The target was a CENP-V/GFA domain-containing protein: MAIKGSCHCKATMFEVSEAPQTVTQCTCSFCSKRGSLWAYYTPSQFKLVTPLKNVSFYQWGSKTVKHGFCATCGCGTFTETPDWSTGEPDFDNPKISVNARLFDDFDLDKVEVVVIDGKNLW

The starting binder was a nanobody, numbered sequentially along its chain: QGQLVESGGGLVQPGGSLRLSCADAGSSFRYFLLGWYRQAPGKERELVARINPRGGTEYADFVKGRFTISRDNAKSTLYLQMNSLKPEDTAMYYCAKELYHPPFPPYTYWGQGTRVTVSA

Predicted starting complex, target first:
Amino acid sequence: MAIKGSCHCKATMFEVSEAPQTVTQCTCSFCSKRGSLWAYYTPSQFKLVTPLKNVSFYQWGSKTVKHGFCATCGCGTFTETPDWSTGEPDFDNPKISVNARLFDDFDLDKVEVVVIDGKNLW
Amino acid sequence: QGQLVESGGGLVQPGGSLRLSCADAGSSFRYFLLGWYRQAPGKERELVARINPRGGTEYADFVKGRFTISRDNAKSTLYLQMNSLKPEDTAMYYCAKELYHPPFPPYTYWGQGTRVTVSA
Repeated sequence: MAIKGSCHCKATMFEVSEAPQTVTQCTCSFCSKRGSLWAYYTPSQFKLVTPLKNVSFYQWGSKTVKHGFCATCGCGTFTETPDWSTGEPDFDNPKISVNARLFDDFDLDKVEVVVIDGKNLW
Repeated sequence: QGQLVESGGGLVQPGGSLRLSCADAGSSFRYFLLGWYRQAPGKERELVARINPRGGTEYADFVKGRFTISRDNAKSTLYLQMNSLKPEDTAMYYCAKELYHPPFPPYTYWGQGTRVTVSA
């Protein structure tokens, strides 16, 4: 059912409507340094429980993805990108990824890790 | 689909040259990794060359030295200059654009293809 996630300091908390069946490790230059494990959600599946102002955002490369992190403790939290499925950005229906390492009471060791090779594309 | 249109194919003798073009009617050309692929009858589609948004290139082993990929972001156009063509290069040539936006999975959009025939 719903899964709760929080940063270390609890200033950033969120919920997702279902547990992930897999998590994704991205090898790009940013994700390899951050160490996040990604689960993907639609906006209707994701709810930020704490104020948005507790989250800061970083962008790099093409600047098509907003990488959220807790402004207080620095934990990587969630990302947001427009829906690009048509070849043009749809800002009204963004795609969300969350750092599954932040899930409370969730055993990441029992979830399959899928690797996407980001380092060799940029 | 994806608003990519290839042109420049045709019939050419061995040793000849062709320049393929691929125009993107969309507004987001600069964001994409671009590539040329080819498919000969009865074979699987294979990579020929790629060029990333910053101009870095990659070539399949069979085409190094003969083909040059380039992009013009101002004109939203991808090119493939093909020199020293061989009968083995006969295929339908497709352009593709790929959005890489880590950590999200990529999207790929294909053109309709342009035919290249190399024969005496």

All structures and outcomes described here came from computed predictions, and none was measured.

Carrying leucine in place of Pro102 and tyrosine in place of Pro103, the binder formed a weaker predicted interaction than its parent, the best design so far. In CDR3, Pro102 had touched target Cys28, while Pro103 lay against target Trp38, His67 and Thr79 and hydrogen-bonded through its backbone to Tyr40. The variant could not be placed reliably and was dropped. The site may have needed compact, rigid residues.

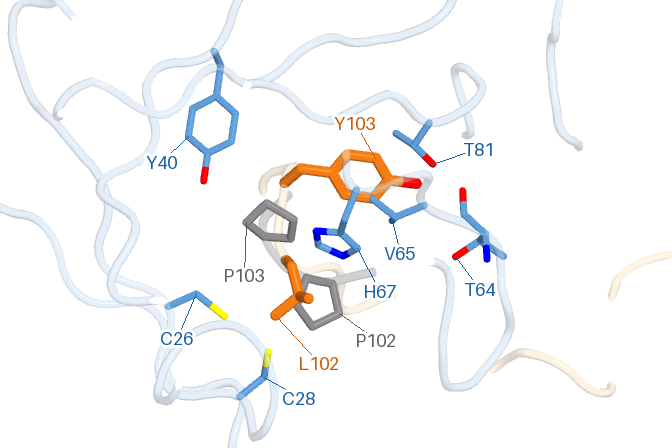
Leucine and tyrosine in place of Pro102 and Pro103, overlaid on the parent's pose near target Cys28, Tyr40 and His67, with old side chains gray, new ones orange and target residues blue. Here and below, any dashes link polar atoms that lie close in one sampled model; the description keeps to bonds found in a majority of the models.

With tyrosine in place of Arg50, predicted recognition was about equal to that of the parent, which was retained. This CDR2 arginine had only grazed target Leu121, and tyrosine found no lasting partner, so little seemed to depend on either.

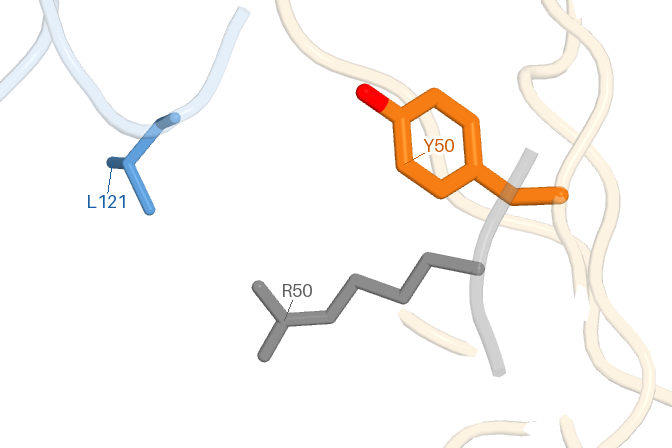
Tyrosine in place of Arg50, shown with target Leu121.

The binder next received aspartate in place of Gly26 and arginine in place of Phe104, and its predicted affinity fell. Gly26 in CDR1 had brushed target Glu88, while Phe104 in CDR3 lay among target Tyr40, Thr81, Lys95, Ile96 and Ser97. No dependable pose emerged, and both mutations were discarded. Either could have brought like charges together, aspartate near Glu88 or arginine near Lys95.

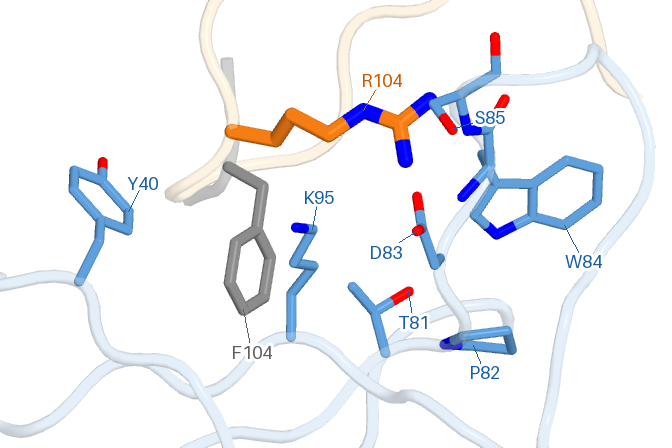
Arginine in place of Phe104, overlaid on the parent's pose near target Tyr40, Thr81 and Lys95.

Relative to the parent, methionine in place of Tyr100 seemed to leave modelled complex formation unaffected. Methionine covered target Leu121 and Trp122 as the CDR3 ring had, suggesting that nonpolar bulk sufficed in this pose. Binder Tyr31 lost its contact with target Ser62, and the parent was kept.

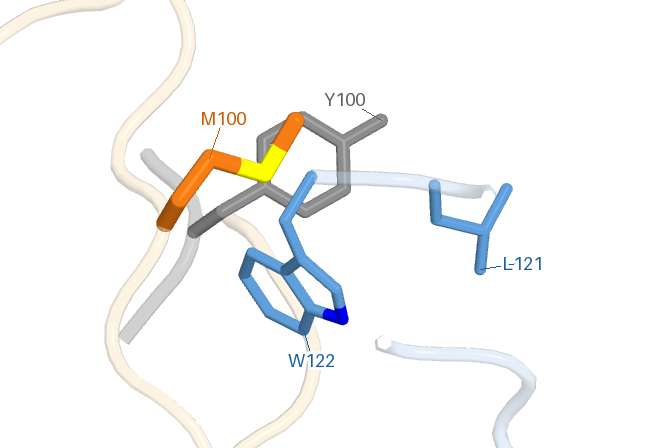
Methionine in place of Tyr100, beside target Leu121 and Trp122.

Per the model, phenylalanine in place of both Leu33 and Pro103 probably impaired recognition. Leu33 in CDR1 had scarcely reached target Leu121, whereas Pro103 had nestled against target Trp38, His67 and Thr79. Crowding at position 103 was thus the likelier cause, although the rejected variant gave no trustworthy pose to confirm it.

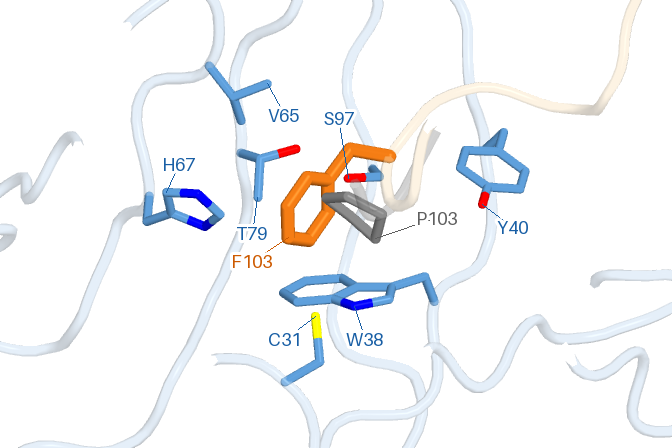
Phenylalanine in place of Pro103, with target Trp38, His67 and Thr79.

The variant with threonine in place of Arg50 and tryptophan in place of Pro102 was predicted to bind far less tightly than the parent. It had no convincing placement and was abandoned. Since Arg50, at the fringe of target Leu121, had already proved replaceable, suspicion fell on the bulky indole where proline had met target Cys28.

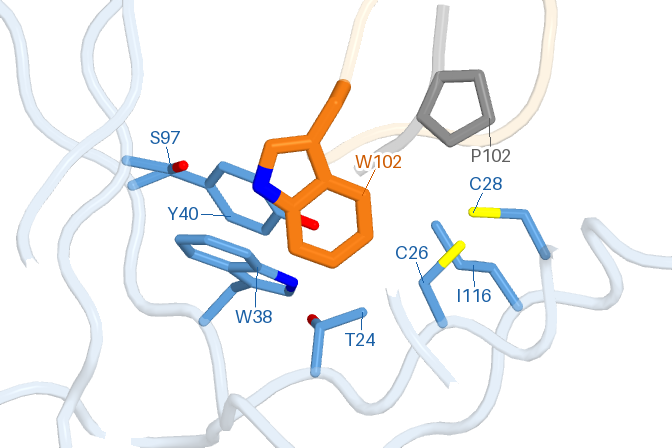
Tryptophan in place of Pro102, overlaid on the parent's pose near target Cys26, Cys28 and Trp38.

With threonine in place of Ser28 and isoleucine in place of Leu33, both in CDR1, the computed interaction roughly matched the parent's. Threonine stayed against target Trp84 and reached Pro89, but lost serine's hydrogen bond to Glu88. Isoleucine met target Trp122, and binder His101 met target Val65. The added packing may have offset the lost bond, and neither mutation was kept.

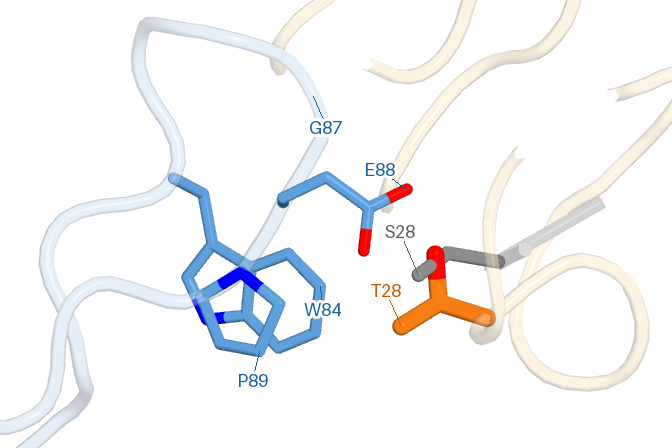
Threonine in place of Ser28, near target Trp84, Glu88 and Pro89.

In the variant with isoleucine in place of Phe104, predicted recognition improved. The branched side chain kept target Thr81 but exchanged Tyr40 and the Lys95 to Ser97 stretch for Val65 and Trp84. The pose shifted: binder Arg54 gained packing on target Trp122 and a hydrogen bond to the Lys119 backbone, binder Tyr100 traded target Leu121 for Ile116, and binder Pro102 left target Cys28. A smaller hydrophobic residue apparently let the whole binder settle differently. This variant became the parent.

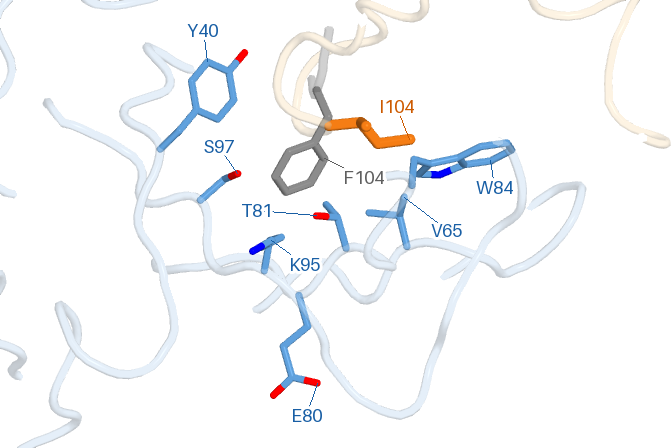
Isoleucine in place of Phe104, among target Tyr40, Val65, Thr81 and Trp84.

Phenylalanine in place of Ser27 and tyrosine in place of Phe32 then altered CDR1, and predicted affinity fell. Ser27 had hydrogen-bonded to target Glu88 through both backbone and side chain, whereas phenylalanine merely leaned on it. Tyr32 only skimmed target Trp84, against which Phe32 had packed. Either loss could have mattered, and both mutations were dropped.

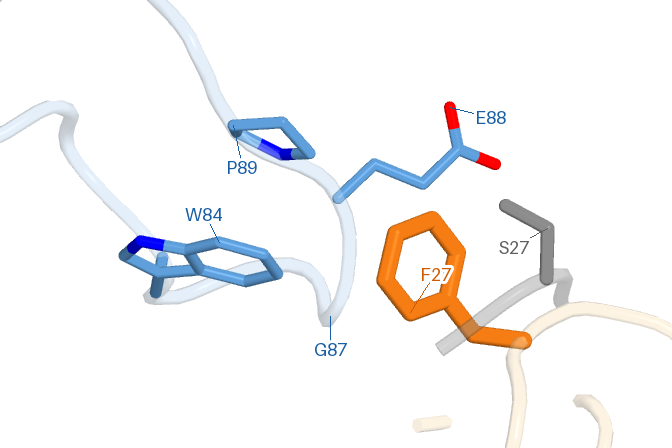
Phenylalanine in place of Ser27, near target Trp84 and Glu88.

Relative to the parent, glutamate in place of Thr108 and phenylalanine in place of Tyr109 seemed to favor modelled complex formation greatly. In CDR3, position 108 made no steady contact before or after. Phe109 gave up tyrosine's hydrogen bond to the target Trp84 backbone but spread its packing from Gly87 to Ser85 and Thr86 as well. Binder Tyr31, Phe32 and Leu33 gained contacts with target Trp84, Gly87 and Trp122, respectively. Losing the hydroxyl may have let the ring fit the loop more closely, though the glutamate could also have contributed. Both mutations passed into the new parent.

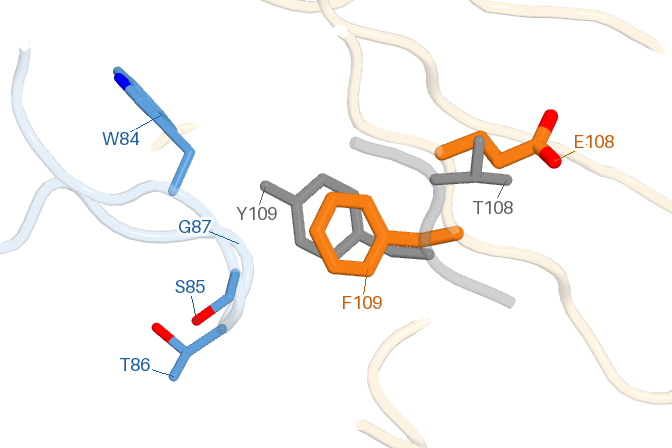
Glutamate and phenylalanine in place of Thr108 and Tyr109, with target Trp84 through Gly87.

Carrying valine in place of Ser28, the binder formed a weaker predicted interaction. Valine touched target Trp84, Glu88 and Pro89 but had no hydroxyl to bond with the carboxylate. In CDR2, Asn52 and Arg54 also lost their hydrogen bonds to the target backbone at Asn120 and Lys119. The extra packing apparently did not compensate, and serine stayed.

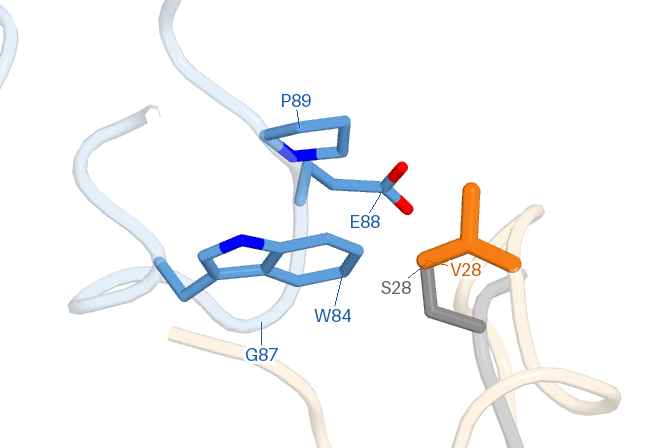
Valine in place of Ser28, near target Trp84, Glu88 and Pro89.

With glycine in place of Phe109, predicted recognition was far poorer than in the parent. Position 109 lost its hold on target Ser85, Thr86 and Gly87. Binder Tyr107 took over part of that surface but lost its hydrogen bond to target Asp83, and the same two CDR2 bonds disappeared. The ring, which was retained, seemed to steady the wider interface.

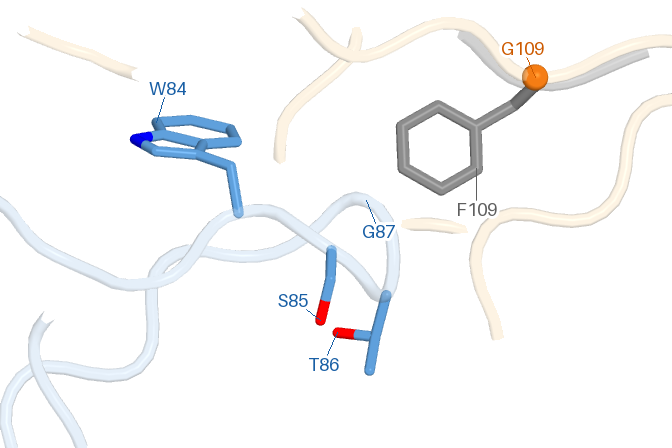
Glycine in place of Phe109, with target Ser85, Thr86 and Gly87.

When the binder took valine in place of Ile104, its predicted affinity held about steady. Shorter by one carbon, valine kept target Thr81 but no longer reached Val65, suggesting that this contact was dispensable. The parent kept its isoleucine.

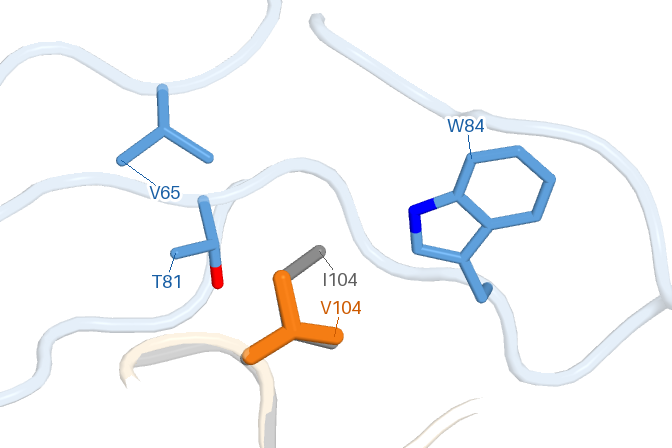
Valine in place of Ile104, near target Val65 and Thr81.

Phenylalanine in place of Tyr100, together with serine in place of Pro102, seemed to disfavor modelled complex formation strongly. Phe100 still lay on target Ile116 and Trp122 but lost a backbone hydrogen bond to the latter. Proline had by now fitted against target Thr24, Cys26, Trp38 and Ile116; serine packed only against Cys26 and hydrogen-bonded to Trp38. The two CDR2 bonds were also lost. Removing the proline ring was a plausible cause, though not tested alone, and the pair was rejected.

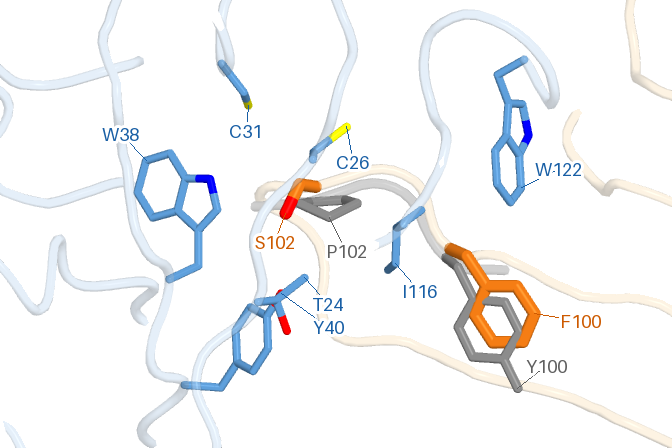
Phenylalanine and serine in place of Tyr100 and Pro102, near target Cys26, Trp38, Ile116 and Trp122.

Per the model, leucine in place of Ile104 and glutamine in place of Phe109 probably impaired recognition severely. Leucine kept target Thr81 and exchanged Val65 for Trp84, while glutamine failed to engage the target loop from Ser85 to Gly87. The CDR2 bonds broke again. The resemblance to the glycine variant pointed to the missing ring without clearing leucine, and neither mutation was kept.

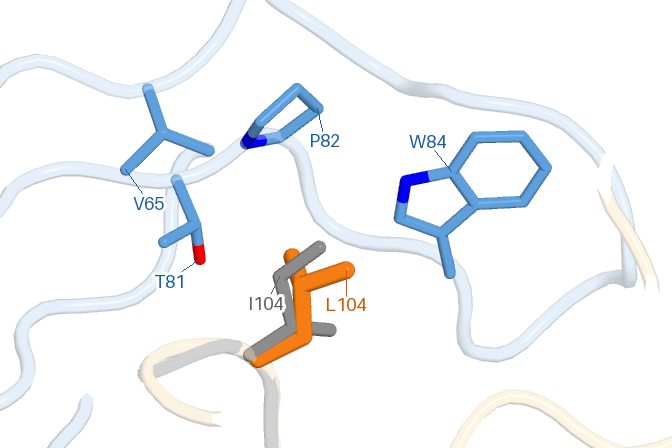
Leucine in place of Ile104, near target Val65, Thr81 and Trp84.

The variant with asparagine in place of Pro103 was predicted to bind far less tightly. Proline had contacted target Trp38, Val65, His67, Thr79 and Thr81, with a backbone hydrogen bond to Ser97. Asparagine bonded to Ser97 through its side chain but lost His67 and Thr81, and binder Leu33 and His101 left target Trp122. Even a new backbone bond from binder Pro102 to target Tyr40 apparently could not replace the snug fit, so proline remained.

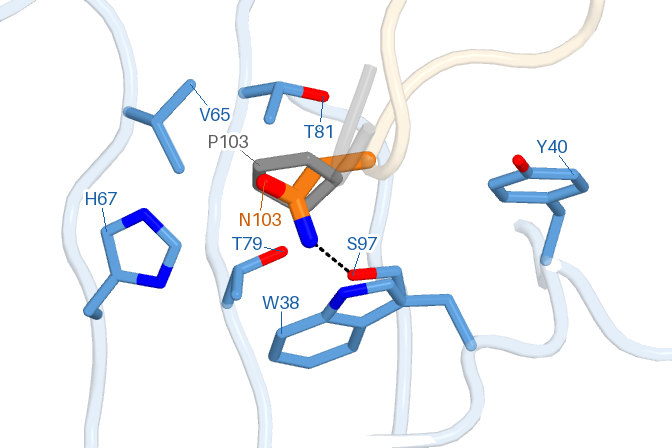
Asparagine in place of Pro103, among target Trp38, His67, Thr81 and Ser97.

Carrying aspartate in place of Ser27 and methionine in place of Ser28, the binder formed a weaker computed interaction. Both side-chain hydrogen bonds to target Glu88 vanished, although the backbone bond survived, and aspartate put a negative charge beside that carboxylate. Methionine's packing on target Trp84 and Pro89 was seemingly too little recompense, and both serines stayed.

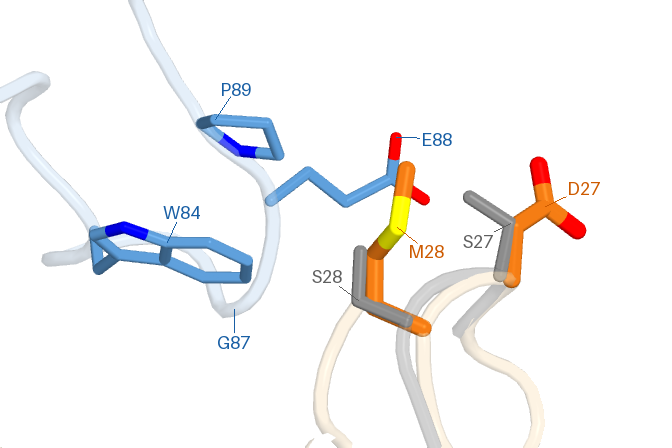
Aspartate and methionine in place of Ser27 and Ser28, near target Trp84, Glu88 and Pro89.

In the variant with glutamate in place of His101, predicted recognition was poorer. The CDR3 histidine had rested on target Trp122, whereas glutamate lay against target Gly61 and Ser62 and hydrogen-bonded to the latter. Contacts shifted elsewhere too, with binder Tyr31 leaving target Trp84 and binder Leu33 leaving Trp122. The new polar bonds appeared to be worth less than the tryptophan packing, and histidine was retained.

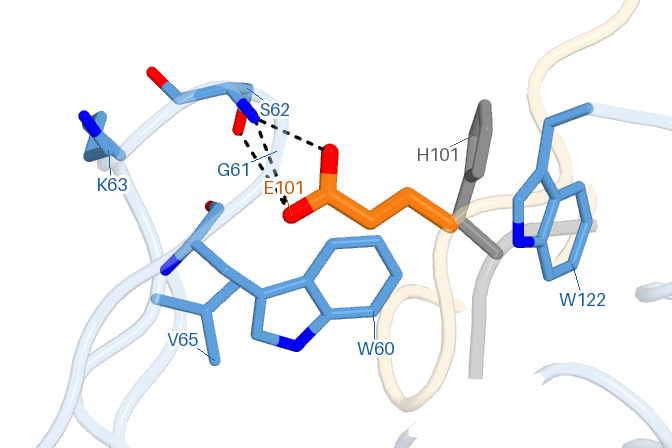
Glutamate in place of His101, with target Gly61, Ser62 and Trp122.

The best design overall carried isoleucine in place of Phe104, glutamate in place of Thr108 and phenylalanine in place of Tyr109. Its interface was modelled with confidence, and it was predicted to bind far better than the starting nanobody.

Its sequence was: QGQLVESGGGLVQPGGSLRLSCADAGSSFRYFLLGWYRQAPGKERELVARINPRGGTEYADFVKGRFTISRDNAKSTLYLQMNSLKPEDTAMYYCAKELYHPPIPPYEFWGQGTRVTVSA

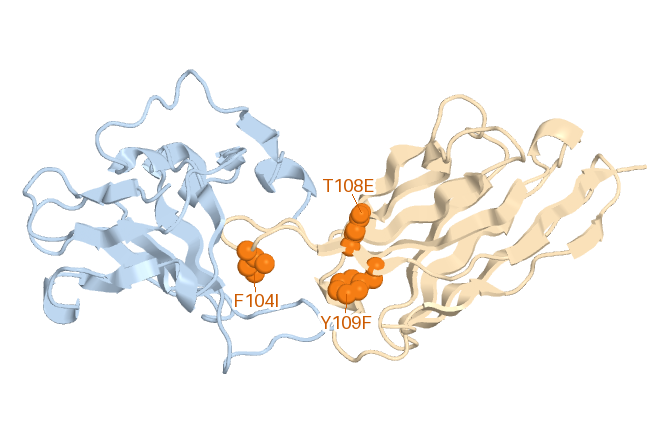
The final complex, with the target pale blue, the binder pale orange and the side chains that differ from the start as orange spheres.

For this target, the predictions favored a compact, nonpolar CDR3 tip: prolines at 102 and 103 against the surface around target Trp38, and isoleucine or valine at 104 beside target Thr81. They favored phenylalanine at 109 along target Ser85 to Gly87, accompanied by Glu108, whose own contribution remained unresolved. Small hydrogen-bond donors at 27 and 28 suited target Glu88. In the best model, binder Tyr31, Phe32 and Tyr107 covered target Trp84, binder Leu33, Tyr100 and His101 covered target Trp122, and binder Asn52 and Arg54 held the nearby target backbone.

Positions 50 and 100 each tolerated a single substitution in the starting pose. The predictions went against variants that put bulky or polar residues in place of the two prolines, removed the ring at 109, or brought charge to positions 27, 101 or 104. New hydrogen bonds in CDR3 did not make up for the close packing they displaced.